Side-chain preferences of a minibinder against zebrafish gamma-glutamylaminecyclotransferase A

The surface that the binder covered on gamma-glutamylaminecyclotransferase A from Danio rerio was formed by loops and neighbouring helices, and it mixed aromatic side chains with polar and charged ones. All structures and binding effects described here came from computation rather than measurement.

The target sequence was: MIAIHILLLVFSNIVLPALCINVFVYGTLKKGQSNYHELTNTTHGQAEFITCARTKDPYPMVIATKDKFPFLLNVPGSGQQVYGEIYNVDQNMLDFLDEFEECPDLYQRTSIQLKILKGNGDSEEAFVYSTSTFDPDWLNKPTFSVYDATGDPGNNCVSRE

The starting minibinder, of 82 residues, was: MEVEERFGRKRLKMNEEEFKEFMKTLKERGIKLEVTAEDILNGKKYLQKVNKDGEDHLLNLFKDDDGSFVARSNAIVDLFMQ

Co-folded model of the target and the binder:
């Protein structure tokens, strides 16, 4: 009996955190941008940069306010293909990102199809923080394919080698 | 009325009476909204730009899960805390 209890406790503690969740970041969380430090802060969880990617479909990405946060508008088919970074994260980091992005009230976490910029151009699926609820006037704002508020190229996820 | 700030983003947390007065104050200050307090009371979420001093600012209004009302806006929170 004691050995069975010890085995069950050891077995339950063998499950290690795994970076198995893909998240696509396109804005302030990218390397070189203002909030990248939140991805590298291990008190939130674990995140590993995997590669550069772009959205398979075009999306309107706008900077709608003086706060200079980018918004990916979840209306695929217009705007531009948006460039960004794929991170593998654990569940703790995903939970933090949901809070950081004020889900579901500001952004919603949705799945998105991506094209990898390097290698054979394979498609990947990842979570992304986008919004389906926005001022309709935002559709009249300029759209962007790359967010850069700092001038720091970070991982240079724009077709440049 | 409770002010919260996380990750450089500010919000006011309010009960229903405070929220109605907040919406009245925004109107009195010339901030145009396409929603009413009643819309938010009935569960409509509102994410809009508002123009203040010639600049567009974010304003997000919603009823939270605990029954409180939230106004998320750096510019509007700063205005109310002056």
């Amino acid at each position: 009996m004691i050995a069975i209890h010890i085995l069950l406790l050891v077995f339950s503690n063998i499950v290690l955190p795994a970076l198995c969740i893909n998240v696509f970041v396109y804005g302030t969380l990218k390397k070189g941008q203002s909030n990248y430090h939140e991805l590298t802060n291990t008190t939130h969880g674990q995140a590993e940069f995997i590669t550069c990617a772009r959205t398979k479909d075009p999306y309107p990405m706008v900077i709608a306010t003086k706060d200079k946060f980018p918004f990916l508008l979840n209306v695929p088919g217009s705007g531009q293909q948006v460039y960004g970074e794929i991170y593998n994260v654990d569940q703790n980091m995903l939970d933090f990102l949901d809070e950081f992005e004020e889900c579901p009230d500001l952004y919603q976490r949705t799945s998105i199809q991506l094209k990898i910029l390097k290698g054979n151009g394979d498609s990947e699926e990842a979570f992304v923080y986008s919004t389906s609820t926005f001022d309709p006037d935002w559709l009249n704002k300029p759209t962007f394919s790359v967010y850069d508020a700092t001038g720091d190229p970070g991982n240079n996820c724009v077709s440049r080698e | 009325m409770e002010v919260e700030e996380r990750f450089g983003r500010k919000r006011l947390k309010m009960n229903e009476e405070e929220f109605k007065e907040f919406m009245k104050t925004l109107k009195e200050r010339g901030i145009k909204l396409e929603v009413t307090a009643e819309d938010i009371l009935n569960g409509k979420k509102y994410l809009q730009k508002v123009n203040k001093d010639g600049e567009d600012h974010l304003l997000n209004l919603f009823k939270d899960d605990d029954g409180s009302f939230v106004a998320r806006s750096n510019a509007i929170v700063d205005l109310f805390m002056q």

Each design introduced one mutation into the best binder so far, termed the working design, and was compared with it.

1. Our model estimated that lysine in place of Phe7, in a binder loop, diminished binding. The mutation exchanged an aromatic ring for a flexible, charged chain, but neither binder could be placed reliably on the target, so no contact explained the loss. Phe7 was kept.

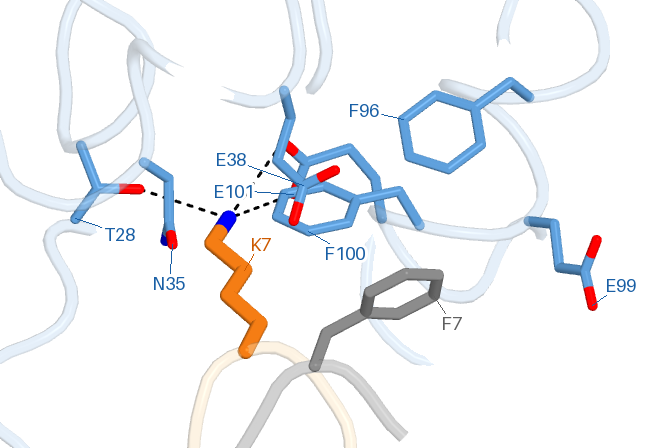
Lysine (orange) in place of binder Phe7 (gray), with target residues in blue, including Phe96, Glu99 and Phe100. In every panel, a dashed line is a polar contact in that particular model; the discussion ignores those that don't recur across predictions.

2. Threonine in place of Leu58, on the binder's fourth strand, was predicted to reduce affinity for the target. Threonine is smaller and more polar than leucine, but the binding geometry was uncertain with either residue and the cause remained unknown. Leucine was retained.

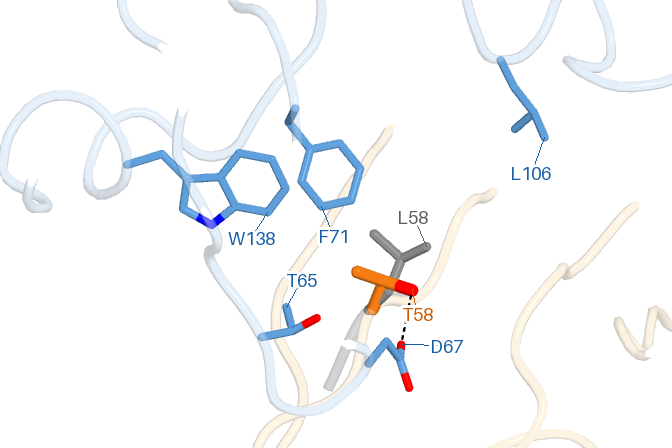
Threonine in place of binder Leu58, with target Thr65, Phe71 and Leu106.

3. With arginine in place of Lys45, in a binder loop, binding was expected to be compromised. The positive charge was conserved, and no dependable complex was available to show why its form mattered. The mutation was set aside.

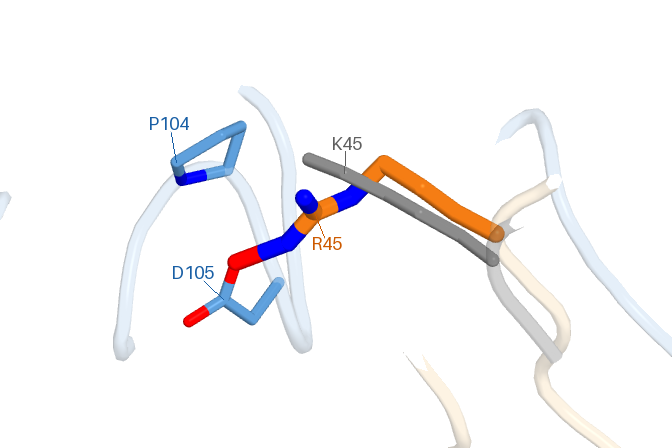
Arginine in place of binder Lys45, with target Pro104 and Asp105.

4. The model estimated that histidine in place of Arg72, on the binder's fifth strand, weakened binding. A long cation gave way to a shorter, largely neutral ring, although the binder's position was again too uncertain to identify a lost interaction. The starting sequence remained the working design.

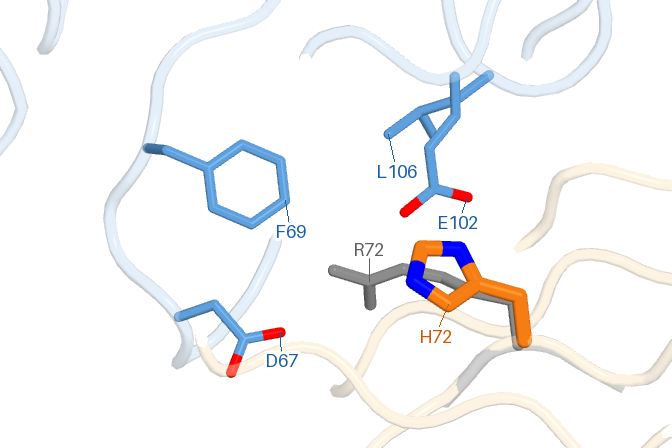
Histidine in place of binder Arg72, with target Asp67, Phe69, Glu102 and Leu106.

5. Serine in place of Lys49, on the binder's third strand, greatly enhanced predicted affinity. Whereas the lysine form had no well-defined place on the target, this binder did, with Ser49 lying against target Trp138 and hydrogen bonding to it. A small hydroxyl-bearing residue plausibly fitted where a long, charged one could not. This became the working design.

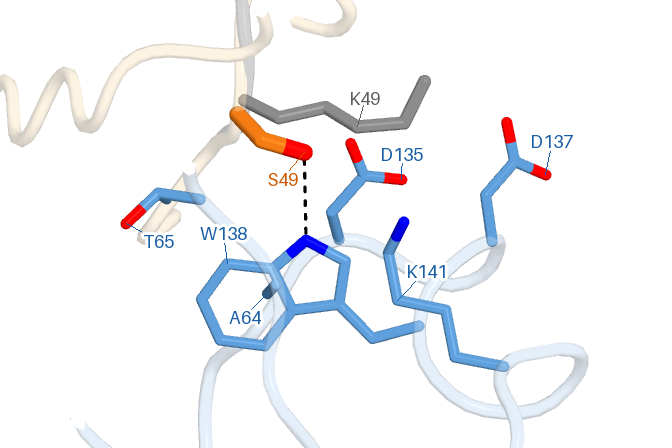
Serine in place of binder Lys49, with target Ala64, Thr65 and Trp138.

6. With tyrosine in place of Ser49, binding was expected to be severely compromised. Serine's contacts with target Trp138 were lost, along with any reliable placement of the binder. Since tyrosine also carries a hydroxyl, and lysine had also fared poorly, limited space was the likeliest explanation. Ser49 was kept.

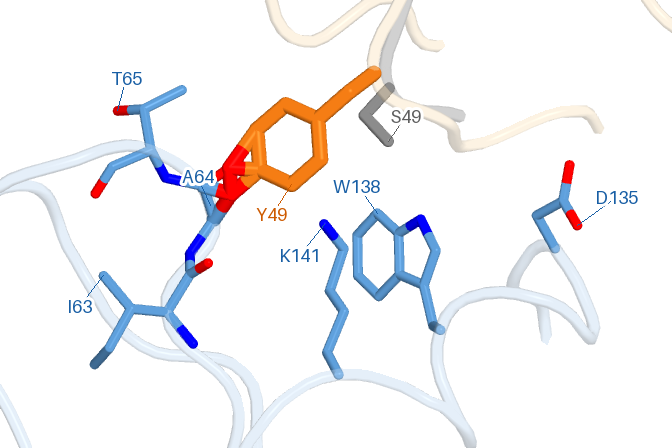
Tyrosine in place of binder Ser49, with target Ala64, Asp135 and Trp138.

7. Our model estimated that alanine in place of Leu58 left binding essentially unchanged. Leucine had rested against target Thr65 and Leu106, whereas alanine only grazed Thr65. Elsewhere, gains that included a hydrogen bond from binder Tyr46 to target Asp135 may have offset this loss and reduced packing at target Glu99 and Lys66. The working design kept leucine.

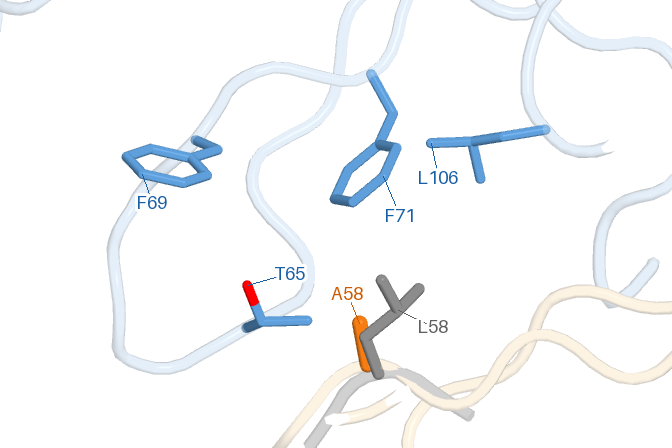
Alanine in place of binder Leu58, with target Thr65, Phe71 and Leu106.

8. Proline in place of Phe62, on the binder's fourth strand, sharply reduced computed affinity. Both residues contacted target Asp105, so the local contact did not explain the result. Proline lacks an amide hydrogen and restricts the backbone, and may have distorted the sheet; binder Arg6 and Arg9 also lost their packing against target Glu99 and Phe100, respectively, although other contacts formed. The mutation was rejected.

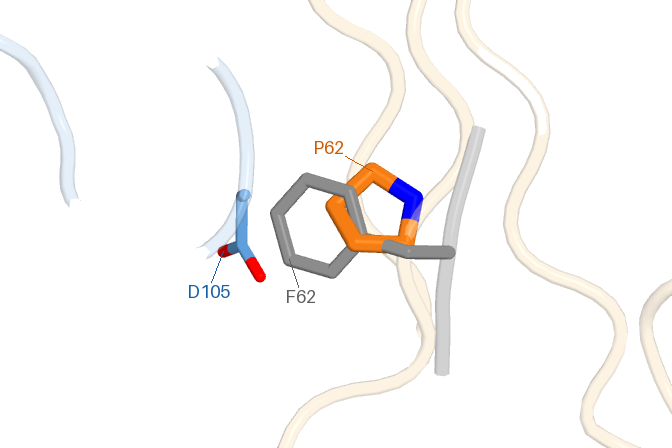
Proline in place of binder Phe62, with target Asp105.

9. With tryptophan in place of Asp56, also on the fourth strand, binding was expected to be largely untouched. Both residues formed a main-chain hydrogen bond with the backbone of target Lys66, an interaction that requires no particular side chain. New hydrogen bonds elsewhere, to target Thr133 and Asp135, brought no evident benefit, and Asp56 stayed.

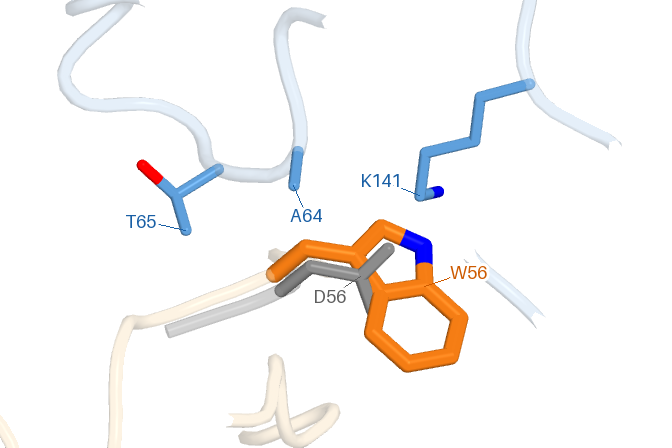
Tryptophan in place of binder Asp56, with target Ala64, Thr65 and Lys141.

10. The model estimated that asparagine in place of Phe7 greatly diminished binding. The phenyl ring had nestled against Phe96, Glu99 and Phe100 on a helical part of the target, whereas asparagine made no lasting contact. Binder Arg9 also ceased to pack against target Phe100. This aromatic patch apparently called for a large nonpolar partner, and Phe7 was retained.

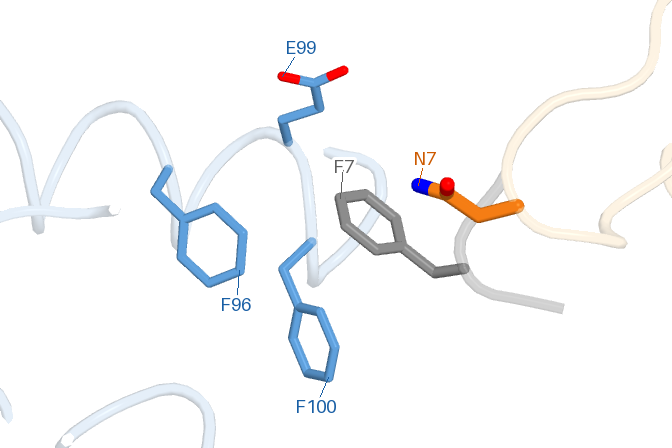
Asparagine in place of binder Phe7, with target Phe96, Glu99 and Phe100.

11. Methionine in place of Tyr46, on the binder's third strand, was predicted to enhance affinity. Tyrosine had only brushed target Asp135 and Pro136, and methionine touched Phe134 and Asp135 just as lightly. However, binder Ser49 gained a hydrogen bond to the backbone of target Ala64, and binder Leu58 reached target Phe71. The flexible side chain may thus have helped indirectly, by letting the strands settle. Met46 joined Ser49 in the working design.

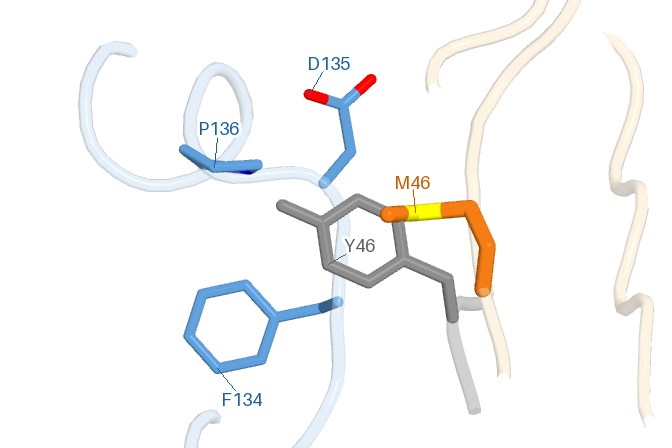
Methionine in place of binder Tyr46, with target Phe134, Asp135 and Pro136.

12. With histidine in place of Phe62, binding was expected to stay about the same. The new ring preserved the contact with target Asp105. Binder Arg11 lost its salt bridges to target Glu102 and Asp105, while binder Lys45 gained one to Asp105, perhaps in compensation. Taken with the proline result, this suggested that a more polar ring was acceptable provided the strand kept its shape. Phe62 remained.

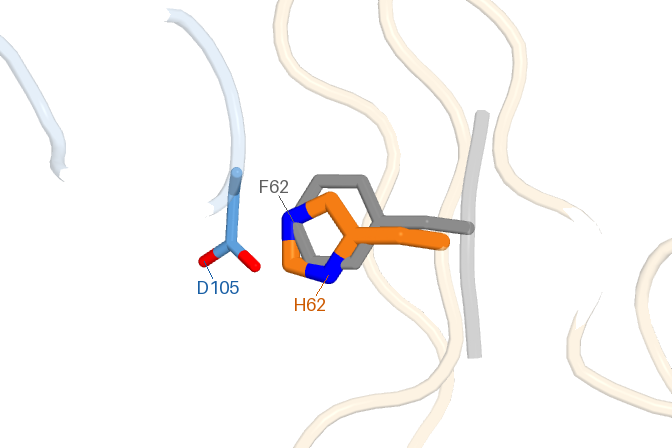
Histidine in place of binder Phe62, with target Asp105.

13. Our model estimated that aspartate in place of Glu55, on the binder's fourth strand, did not appreciably change binding. The shorter acid still lay against target Lys66 and now formed a salt bridge with it. Any benefit may have been cancelled as binder Ser49 lost its hydrogen bond to target Ala64 and binder Glu34 approached the similarly charged target Asp137. Glu55 was kept.

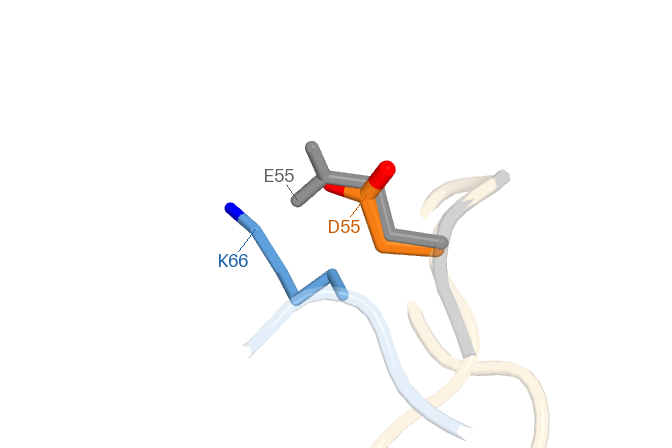
Aspartate in place of binder Glu55, with target Lys66.

14. Alanine in place of Leu58, now in the presence of Met46, slightly enhanced predicted affinity. Leucine's packing against target Thr65 and Phe71 dwindled to a glancing contact with Thr65. Binder Met46 meanwhile closed onto target Phe134 and Asp135, and binder Lys45 replaced Arg11 as the salt-bridge partner of target Asp105, although binder Leu47 lost contact with target Thr131. Because the same mutation had been neutral alongside Tyr46, the small gain probably reflected a context-dependent shift of the interface. Ala58 was carried forward.

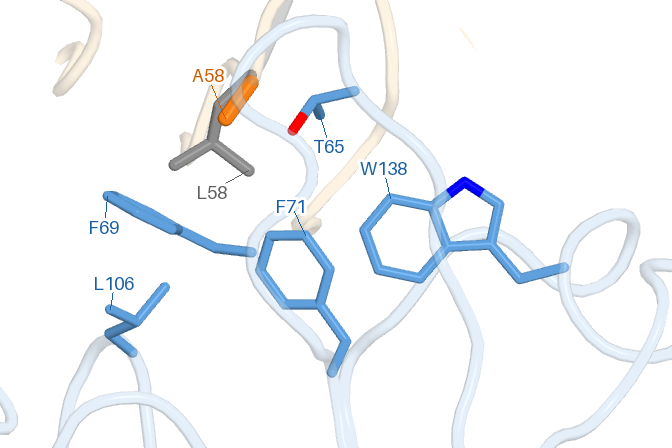
Alanine in place of binder Leu58, with target Thr65, Phe71, Leu106 and Trp138.

15. With isoleucine in place of Lys45, binding was expected to be compromised. Lysine had contacted target Thr133 and Asp105, forming a salt bridge with the latter, while isoleucine kept only the Thr133 contact. Packing at target Phe134, Lys66 and Leu106 also declined. The lost charge pair probably contributed, but arginine's poor showing in the starting binder suggested that charge alone was insufficient. Lys45 was retained.

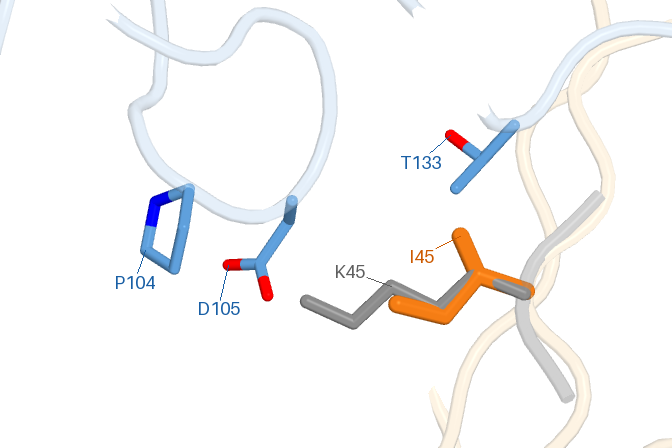
Isoleucine in place of binder Lys45, with target Pro104, Asp105 and Thr133.

16. The model estimated that lysine in place of Arg6, on the binder's first strand, made little difference to binding. Arginine had both packed against target Glu99 and formed a salt bridge with it, and lysine preserved only the bridge. Charge therefore seemed to matter more here than shape. The working design kept Arg6.

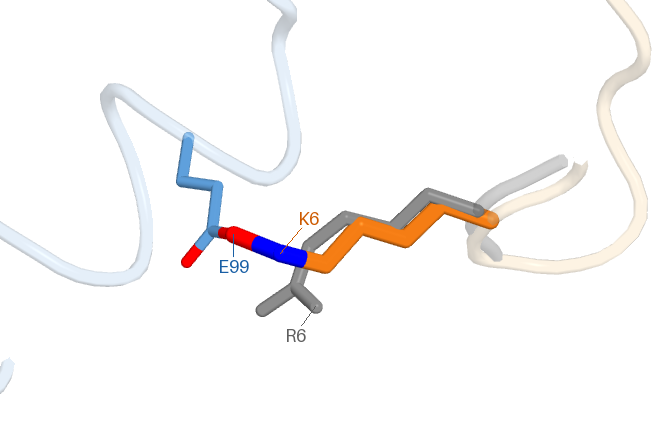
Lysine in place of binder Arg6, with target Glu99.

17. Glutamate in place of Asp56 was roughly neutral with respect to predicted affinity. The backbone hydrogen bond with target Lys66 persisted, as it had with tryptophan, again suggesting indifference to the side chain. Among the changes elsewhere, binder Glu55 gained a salt bridge to target Lys66, while binder Ser49 lost its bond to target Ala64. The mutation was not adopted.

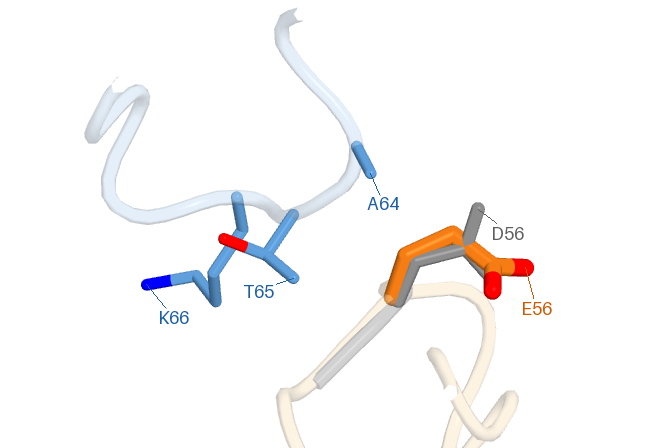
Glutamate in place of binder Asp56, with target Ala64, Thr65 and Lys66.

The best design overall carried methionine in place of Tyr46, serine in place of Lys49 and alanine in place of Leu58. It was predicted to bind far better than the starting binder, and its interface was modelled with confidence.

Its sequence was: MEVEERFGRKRLKMNEEEFKEFMKTLKERGIKLEVTAEDILNGKKMLQSVNKDGEDHALNLFKDDDGSFVARSNAIVDLFMQ

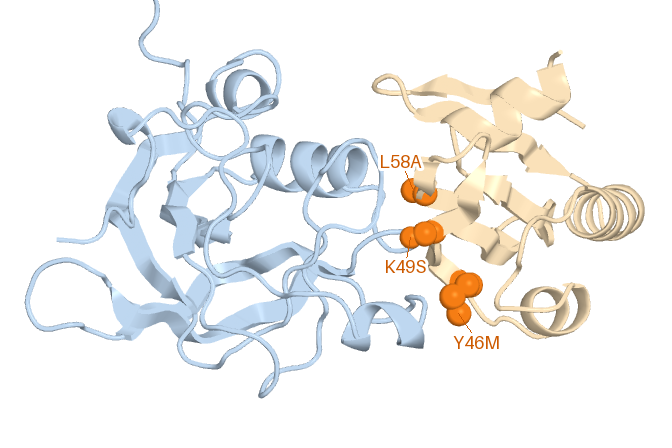
The final complex, with the target in pale blue, the binder in pale orange and the side chains that differ from the start as orange spheres.

The predictions favoured a binder whose strands paired with the target's loops, through backbone hydrogen bonds from binder Leu47 to target Thr133 and Asp135, and from binder Asp56 to target Lys66. The strongest side-chain preferences were for a small polar residue at binder position 49, bonding to target Trp138 and Ala64, and for phenylalanine at position 7, against target Phe96 and Phe100. Binder Leu47, never varied, supplied further nonpolar contact with target Phe71, Leu106 and Trp138. Methionine was preferred to tyrosine at position 46, and in its presence alanine was slightly preferred to leucine at 58.

The target's acidic residues were met by positive charges: lysine at binder position 45 for Asp105, arginine or lysine at position 6 for Glu99, and arginines at positions 9, 11 and 72 for Glu102. Binder Glu34 and Asp64 remained near the like charges of target Asp135 and Asp105, at a cost that was not tested. Binder position 56 tolerated very different side chains, 55 either acid, and 62 phenylalanine or histidine. Above all, the predictions favoured avoiding bulk at position 49, a polar or charged replacement at 7, the loss of lysine at 45 and proline within the strand at 62.